# Fitting a nanobody to a DUF968 protein

The starting design is a 121-residue nanobody directed at a DUF968 domain-containing protein. How it sits on that target is unclear, because the prediction does not settle on a reliable arrangement of the pair.

Target sequence: MRDAKRLATIRKLPCVMCGRTPVDAAHSNQGAHNKGMGLKACDSKTIPLCRQHHIEYDQLLTMTREQAVIWFDKMLEKTDRMLNLKDEEVF

Starting nanobody: QVQLQESGGGLVQPGGSLRLSCAASGFTFSNDFLSWVRQAPGEGREWVSTIDLDMDDTYYADSVEGRFTIARDNVKNTLYLLMDSLKSDDTAVYYCARKVVRRGGVVYEYWGQGTQVTVSS

Predicted structure:
Amino acid sequence: MRDAKRLATIRKLPCVMCGRTPVDAAHSNQGAHNKGMGLKACDSKTIPLCRQHHIEYDQLLTMTREQAVIWFDKMLEKTDRMLNLKDEEVF
Amino acid sequence: QVQLQESGGGLVQPGGSLRLSCAASGFTFSNDFLSWVRQAPGEGREWVSTIDLDMDDTYYADSVEGRFTIARDNVKNTLYLLMDSLKSDDTAVYYCARKVVRRGGVVYEYWGQGTQVTVSS
């Protein structure tokens, strides 16, 4: 549930949406947890978001709650791909 | 080596339109983020727009949303910024930038030399 190494690595990544830095390690806040269950946010479900996009997600400024759940899962897949990139991919 | 070259800047009247180009060499458009960033005299750099090539999604700063359009041409390896309804506040040097994430979370940034956009009253 806690993964300080993942969070530290995520903080070094560009925003998963716009590529800006610096970022927050944003936890999944809009899923089934919001329906009254006391489950803690899992560090394995974190994505890099710049402050602007982190606020927009947390406050649902651009999406309904249902859309944000789906969107977060897509961003999590992208984040996990970014975490697995190799040094030999030099341009 | 990665090279980015902006062009298409110039002098334009308020309400006018302009298209900026960013020609890329040394890579193909297969990476995560290509962005436009601008810098007005005496100010810091301001993010304008990003295209996420992995998700094929576009993002805009609030100050330009609805007026600017980011696009790419993978055949020409060129990034575009189409600017409509230009205002004096859009006066700046416009840079294209690329961010590449490598193993260990290391991020490399590549920048062009910039192109001047001037919106005069």

Every structure and binding change here comes from computer prediction, with nothing measured in the lab. Each variant makes one swap in the baseline, meaning the best design so far, and is compared with it. Residues are numbered sequentially along each chain, not by an antibody scheme.

## CDR3 and its base

Arg103→Ile removes a positive charge from CDR3, the binder's third binding loop. Without a trustworthy starting pose, the arginine has no known partners. With isoleucine in place, the binder is predicted to underperform the baseline. The pose stays uncertain, so contacts cannot explain why.

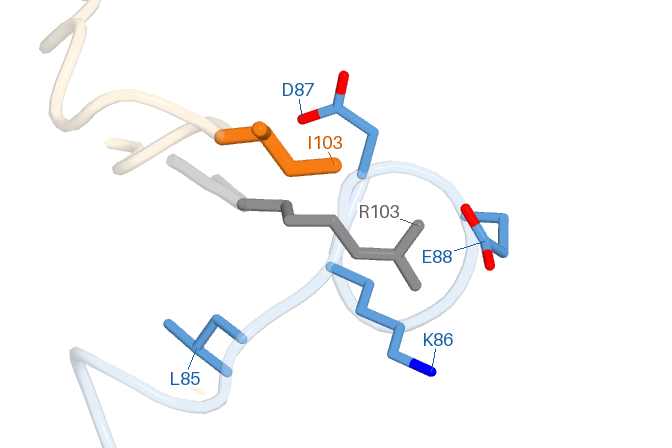
Arg103→Ile, with the old side chain in gray, the new one in orange, and target Leu85, Lys86, Asp87 and Glu88 in blue. The close-ups each come from a single predicted structure, whose polar contacts are dashed; the text follows the consensus of the predictions, so the two can differ.

Glu109→Tyr trades a CDR3 acid, also without assignable contacts, for an aromatic ring. This variant is expected to leave the binder less able to bind. Again no dependable arrangement emerges to suggest a reason.

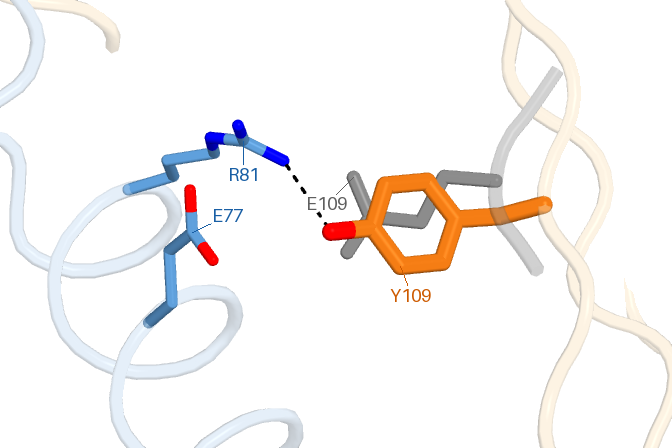
Glu109→Tyr with target Glu77 and Arg81, the old binder overlaid on the new pose.

Arg98→Tyr changes the start of the loop, where the arginine's partners are equally unknown. Computed binding strength seems about level with the baseline. The tyrosine makes no consistent contact with the target, and the starting design stays.

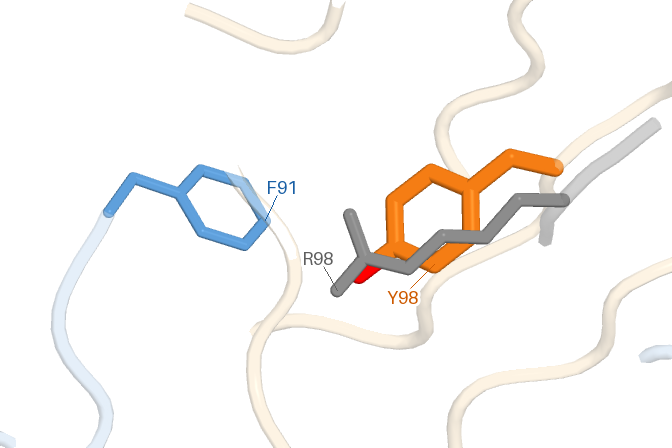
Arg98→Tyr, shown with target Phe91.

## CDR1 and CDR3

Asn31→Ile replaces a small polar CDR1 residue, whose contacts are unresolved, with a branched hydrophobic one. The swap strengthens predicted binding and becomes the baseline. Ile31 rests against Lys78 and Met82 on a target helix. Methionine and the carbon stem of lysine both offer greasy surface, which plausibly suits isoleucine better than an amide that prefers water.

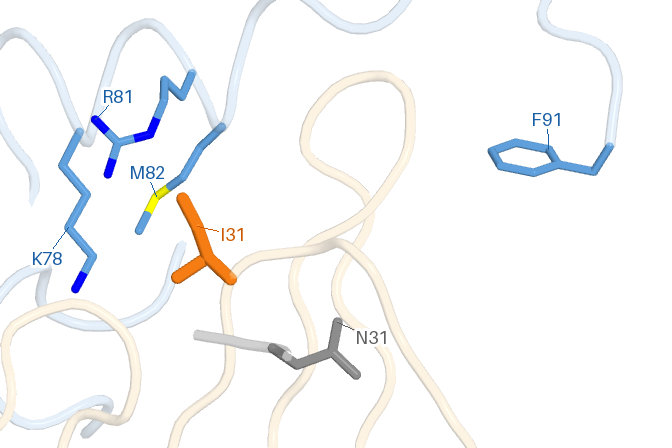
Asn31→Ile with target Lys78, Arg81, Met82 and Phe91.

Lys99→Leu alters a CDR3 lysine that hydrogen-bonds to the backbone of Gly19 in a target loop. With leucine in place, the modelled binder falls far short of the baseline and no longer has a reliable pose. A leucine side chain cannot donate a hydrogen bond, so the swap may remove an important anchor.

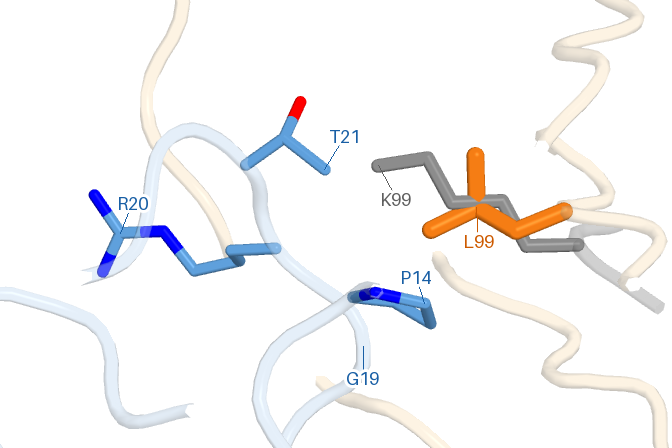
Lys99→Leu beside target Pro14, Gly19, Arg20 and Thr21.

Tyr108→Ser shrinks a CDR3 residue that has no lasting contact with the target. The variant is predicted to bind better and is carried forward. Serine does not engage the target either, but binder Val101 gains contact with target Leu85, while binder Arg103 leaves target Asp87. The benefit is probably indirect, perhaps because the loop settles differently without the bulky ring.

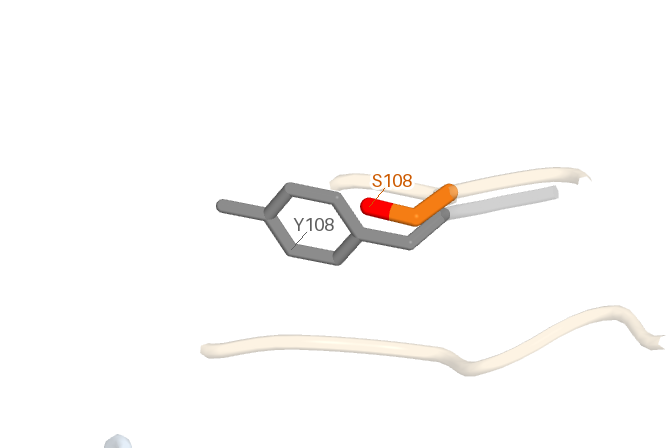
Tyr108→Ser, with no target residue near enough to draw.

Gly105→Ile adds a side chain where the CDR3 backbone hydrogen-bonds to the backbone of target Met82. Predicted binding strength is far lower than the baseline's. Isoleucine reaches target Thr9, Lys12, Leu13 and Leu83, but the backbone bond disappears and binder Val107 loses target Leu13. New packing, here and elsewhere, does not compensate. Glycine likely allows a close approach or backbone shape that a branched residue cannot adopt.

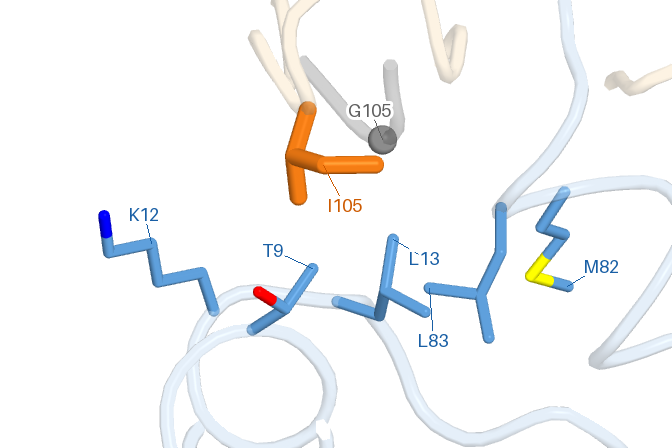
Gly105→Ile among target Thr9, Lys12, Leu13, Met82 and Leu83.

## CDR2 against the target's helix and loop

Met55→Glu puts an acid where the binder's methionine lies against target Lys78. The swap weakens modelled binding. Glu55 still touches Lys78 and adds a salt bridge to target Arg81, but neighboring binder Asp54 stops packing against Lys78. The binder already has aspartates at 52 and 54, so more negative charge may cost more in repulsion and lost hydration than the bridge returns.

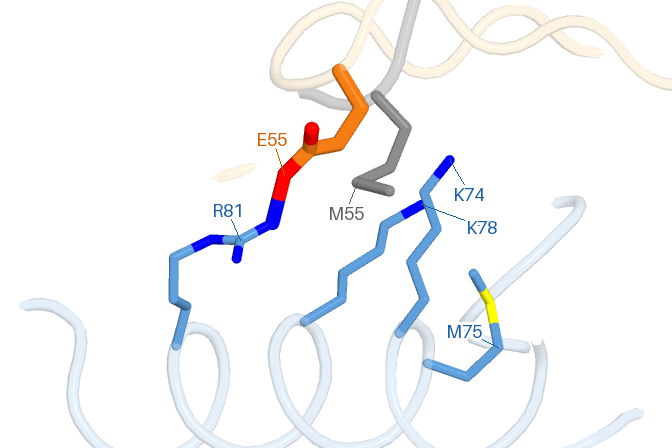
Met55→Glu with target Lys74, Met75, Lys78 and Arg81.

Thr50→Met lengthens a binder residue that touches target Cys18 and hydrogen-bonds to its backbone. With methionine there, the binder is computed to perform far below the baseline. Met50 contacts target Met17 and Cys18, but its hydrogen bond is gone. Binder Trp47 picks up a bond to the Cys18 backbone, while binder Phe33 and Tyr59 lose their packing on that residue. The longer side chain seems to disturb a snug fit around the target loop.

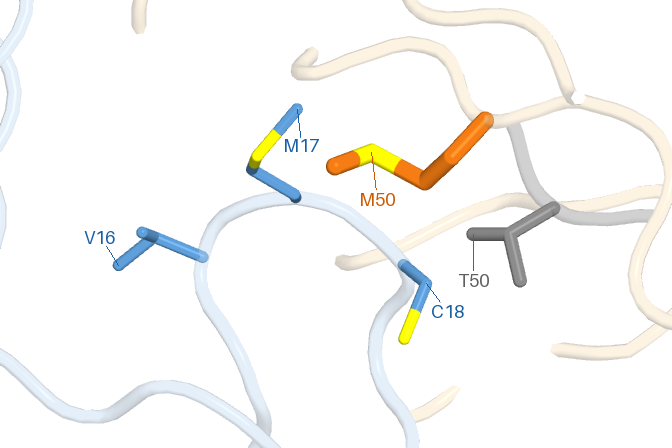
Thr50→Met beside target Val16, Met17 and Cys18.

## Across the three binding loops

Lys99→Ser tries a short polar side chain in place of the binder lysine that bonds to target Gly19. This variant is expected to be much less able to bind, and its placement becomes uncertain. Serine can donate a hydrogen bond, so together with the leucine result this suggests a need for lysine's reach, its charged tip, or both.

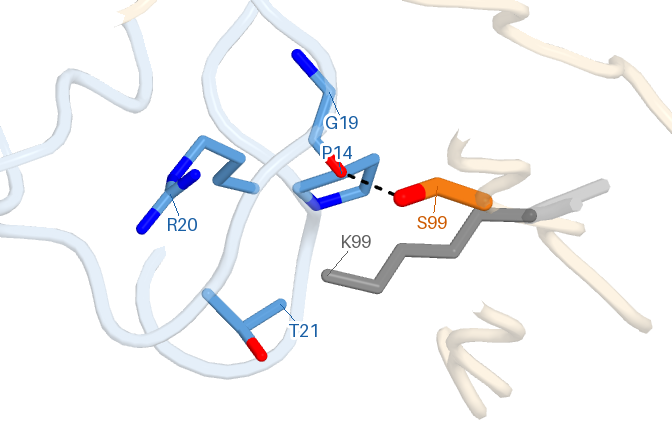
Lys99→Ser with target Pro14, Gly19, Arg20 and Thr21.

Ile31→Asn restores the original CDR1 residue where isoleucine now leans on target Arg81 and Met82. Modelled binding strength is far below the baseline's, and the binder loses its defined pose. Hydrophobic contact with the helix apparently still matters with Ser108 present in the binder.

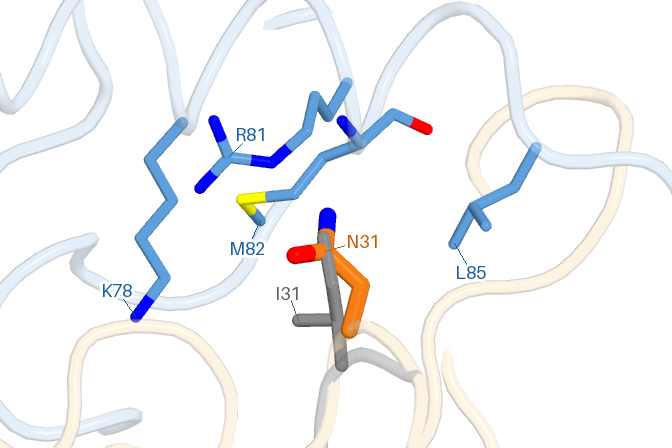
Ile31→Asn with target Lys78, Arg81, Met82 and Leu85.

Arg103→Ala trims the CDR3 arginine, which now lies along target Leu85 and Lys86, to a methyl group. The swap weakens predicted binding. Alanine touches target Lys86 and Asp87 but not Leu85, hinting that arginine's long stem supplies useful surface.

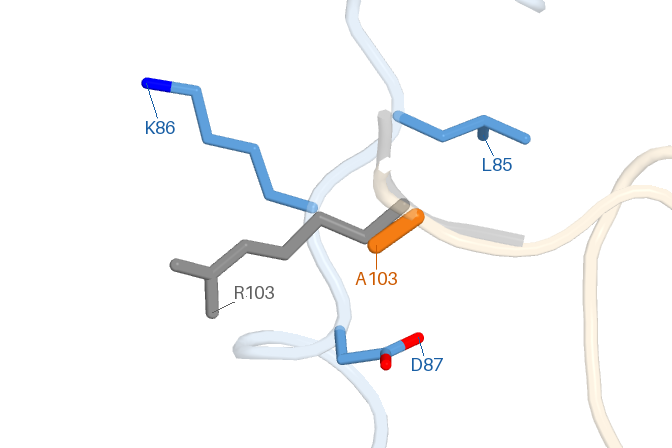
Arg103→Ala beside target Leu85, Lys86 and Asp87.

Arg103→Trp puts a large ring system at the same contact with target Leu85 and Lys86. With tryptophan in place, the binder trails the baseline by a wide margin in the prediction. It cannot be placed with confidence, and bulk alone seems no substitute for a flexible, charged chain.

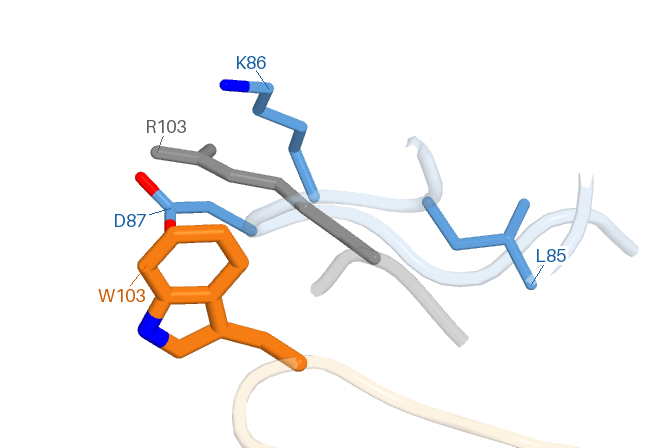
Arg103→Trp beside target Leu85, Lys86 and Asp87.

Asp54→Thr neutralizes a CDR2 acid that sits against target Lys78 and forms a salt bridge with target Arg81. The variant is predicted to be far less able to bind, and no clear pose remains. Charge pairing with this basic helix probably matters at position 54, even though an extra acid at 55 does not help.

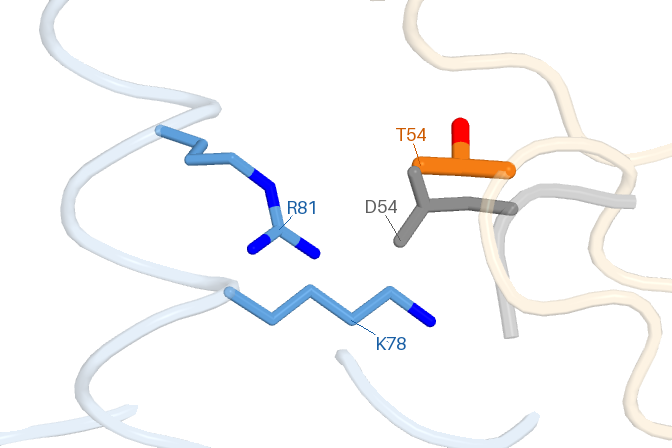
Asp54→Thr with target Lys78 and Arg81.

Arg103→Ser offers a small hydroxyl where the binder's arginine meets target Leu85 and Lys86. Computed binding strength comes out lower than the baseline's. Serine keeps the Lys86 contact and hydrogen-bonds to target Asp87 through both backbone and side chain, so the contacts alone do not explain the drop. Isoleucine, alanine, tryptophan and serine all trail arginine, perhaps because none combines its length, flexibility and charge.

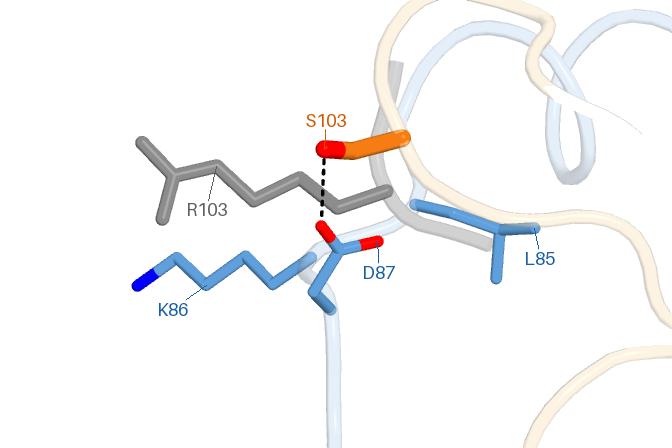
Arg103→Ser beside target Leu85, Lys86 and Asp87.

## CDR1 between loop and helix

Phe33→Tyr adds a hydroxyl to a binder ring nestled among target Pro14, Val16, Cys18, Gly19 and Met82. The swap strengthens predicted binding and becomes the baseline. Tyrosine keeps that packing and adds hydrogen bonds to target Lys78 and to the backbone of target Cys15 and Val16. Binder Asp54 also gains a salt bridge with Lys78, although binder Arg103 slips off target Leu85. The hydroxyl likely helps by satisfying polar groups at the edge of a site the ring already fits.

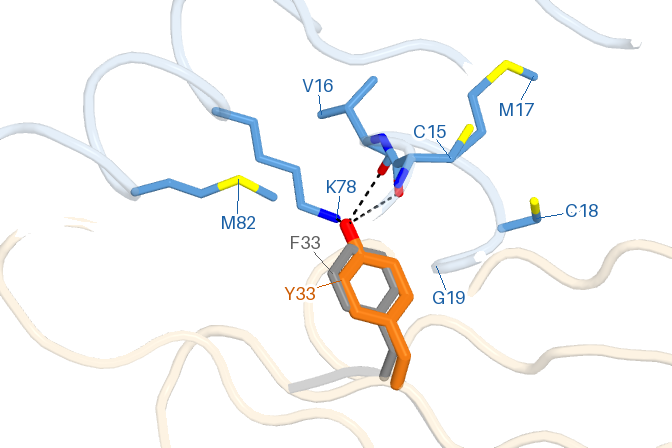
Phe33→Tyr among target Cys15, Val16, Cys18, Gly19, Lys78 and Met82.

Ile31→Gln places a longer amide than the original asparagine where the binder's isoleucine contacts target Arg81 and Met82. With glutamine in place, the binder is predicted to underperform the baseline. Gln31 finds no stable partner, and binder Tyr33 loses its contact with target Met82 and its bond to target Cys15. Binder Asp62 also ends up near target Glu56, a like charge. As with asparagine, a polar side chain seems a poor match for this patch.

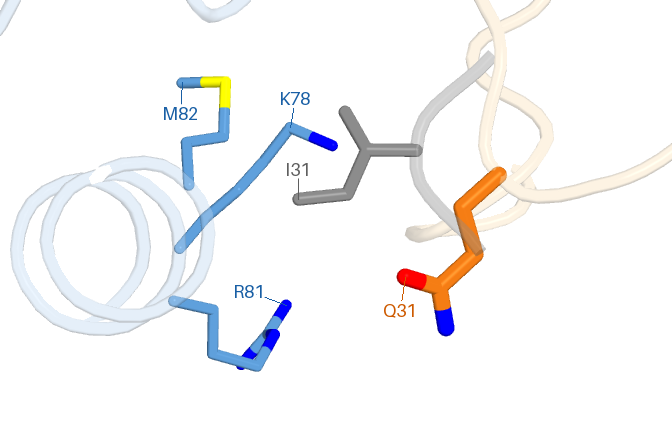
Ile31→Gln with target Lys78, Arg81 and Met82.

## The whole interface

The best design overall is Asn31→Ile/Phe33→Tyr/Tyr108→Ser. It is predicted to bind far better than the start, with moderate confidence in the modelled interface.

Final nanobody: QVQLQESGGGLVQPGGSLRLSCAASGFTFSIDYLSWVRQAPGEGREWVSTIDLDMDDTYYADSVEGRFTIARDNVKNTLYLLMDSLKSDDTAVYYCARKVVRRGGVVSEYWGQGTQVTVSS

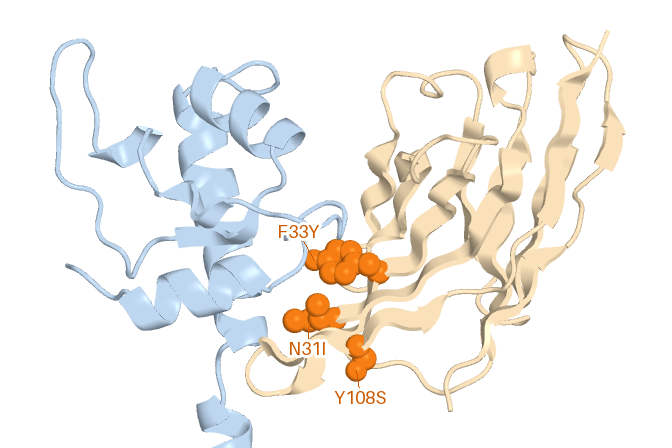
The final complex, with the target in pale blue, the binder in pale orange and the side chains changed from the start as orange spheres.

The predictions favor a binder that holds both the target loop from Leu13 to Arg20 and the helix bearing Lys78, Arg81 and Met82. Tyrosine at binder position 33 links these surfaces through its ring and hydroxyl. Against the helix, the favored binder residues are a hydrophobic isoleucine at 31, an uncharged methionine at 55 and an acid at 54, with the untested Asp52 also pairing with target Lys78.

Along the target loop, the models favor polar side chains of suitable length to meet the backbone: short Thr50 and long Lys99 on the binder. Binder Trp47, Tyr59, Val101 and Val107 supply aromatic and aliphatic packing, though no variant tests them. In CDR3, the preferences are glycine at 105 for its backbone bond, arginine at 103, and serine over tyrosine at 108.

The predictions argue against amides at binder position 31, added bulk at 50 or 105, another acid at 55, and removing the charge at 54, 99 or 103. New contacts tend not to pay off on this target when they displace the packing and backbone hydrogen bonds already in place.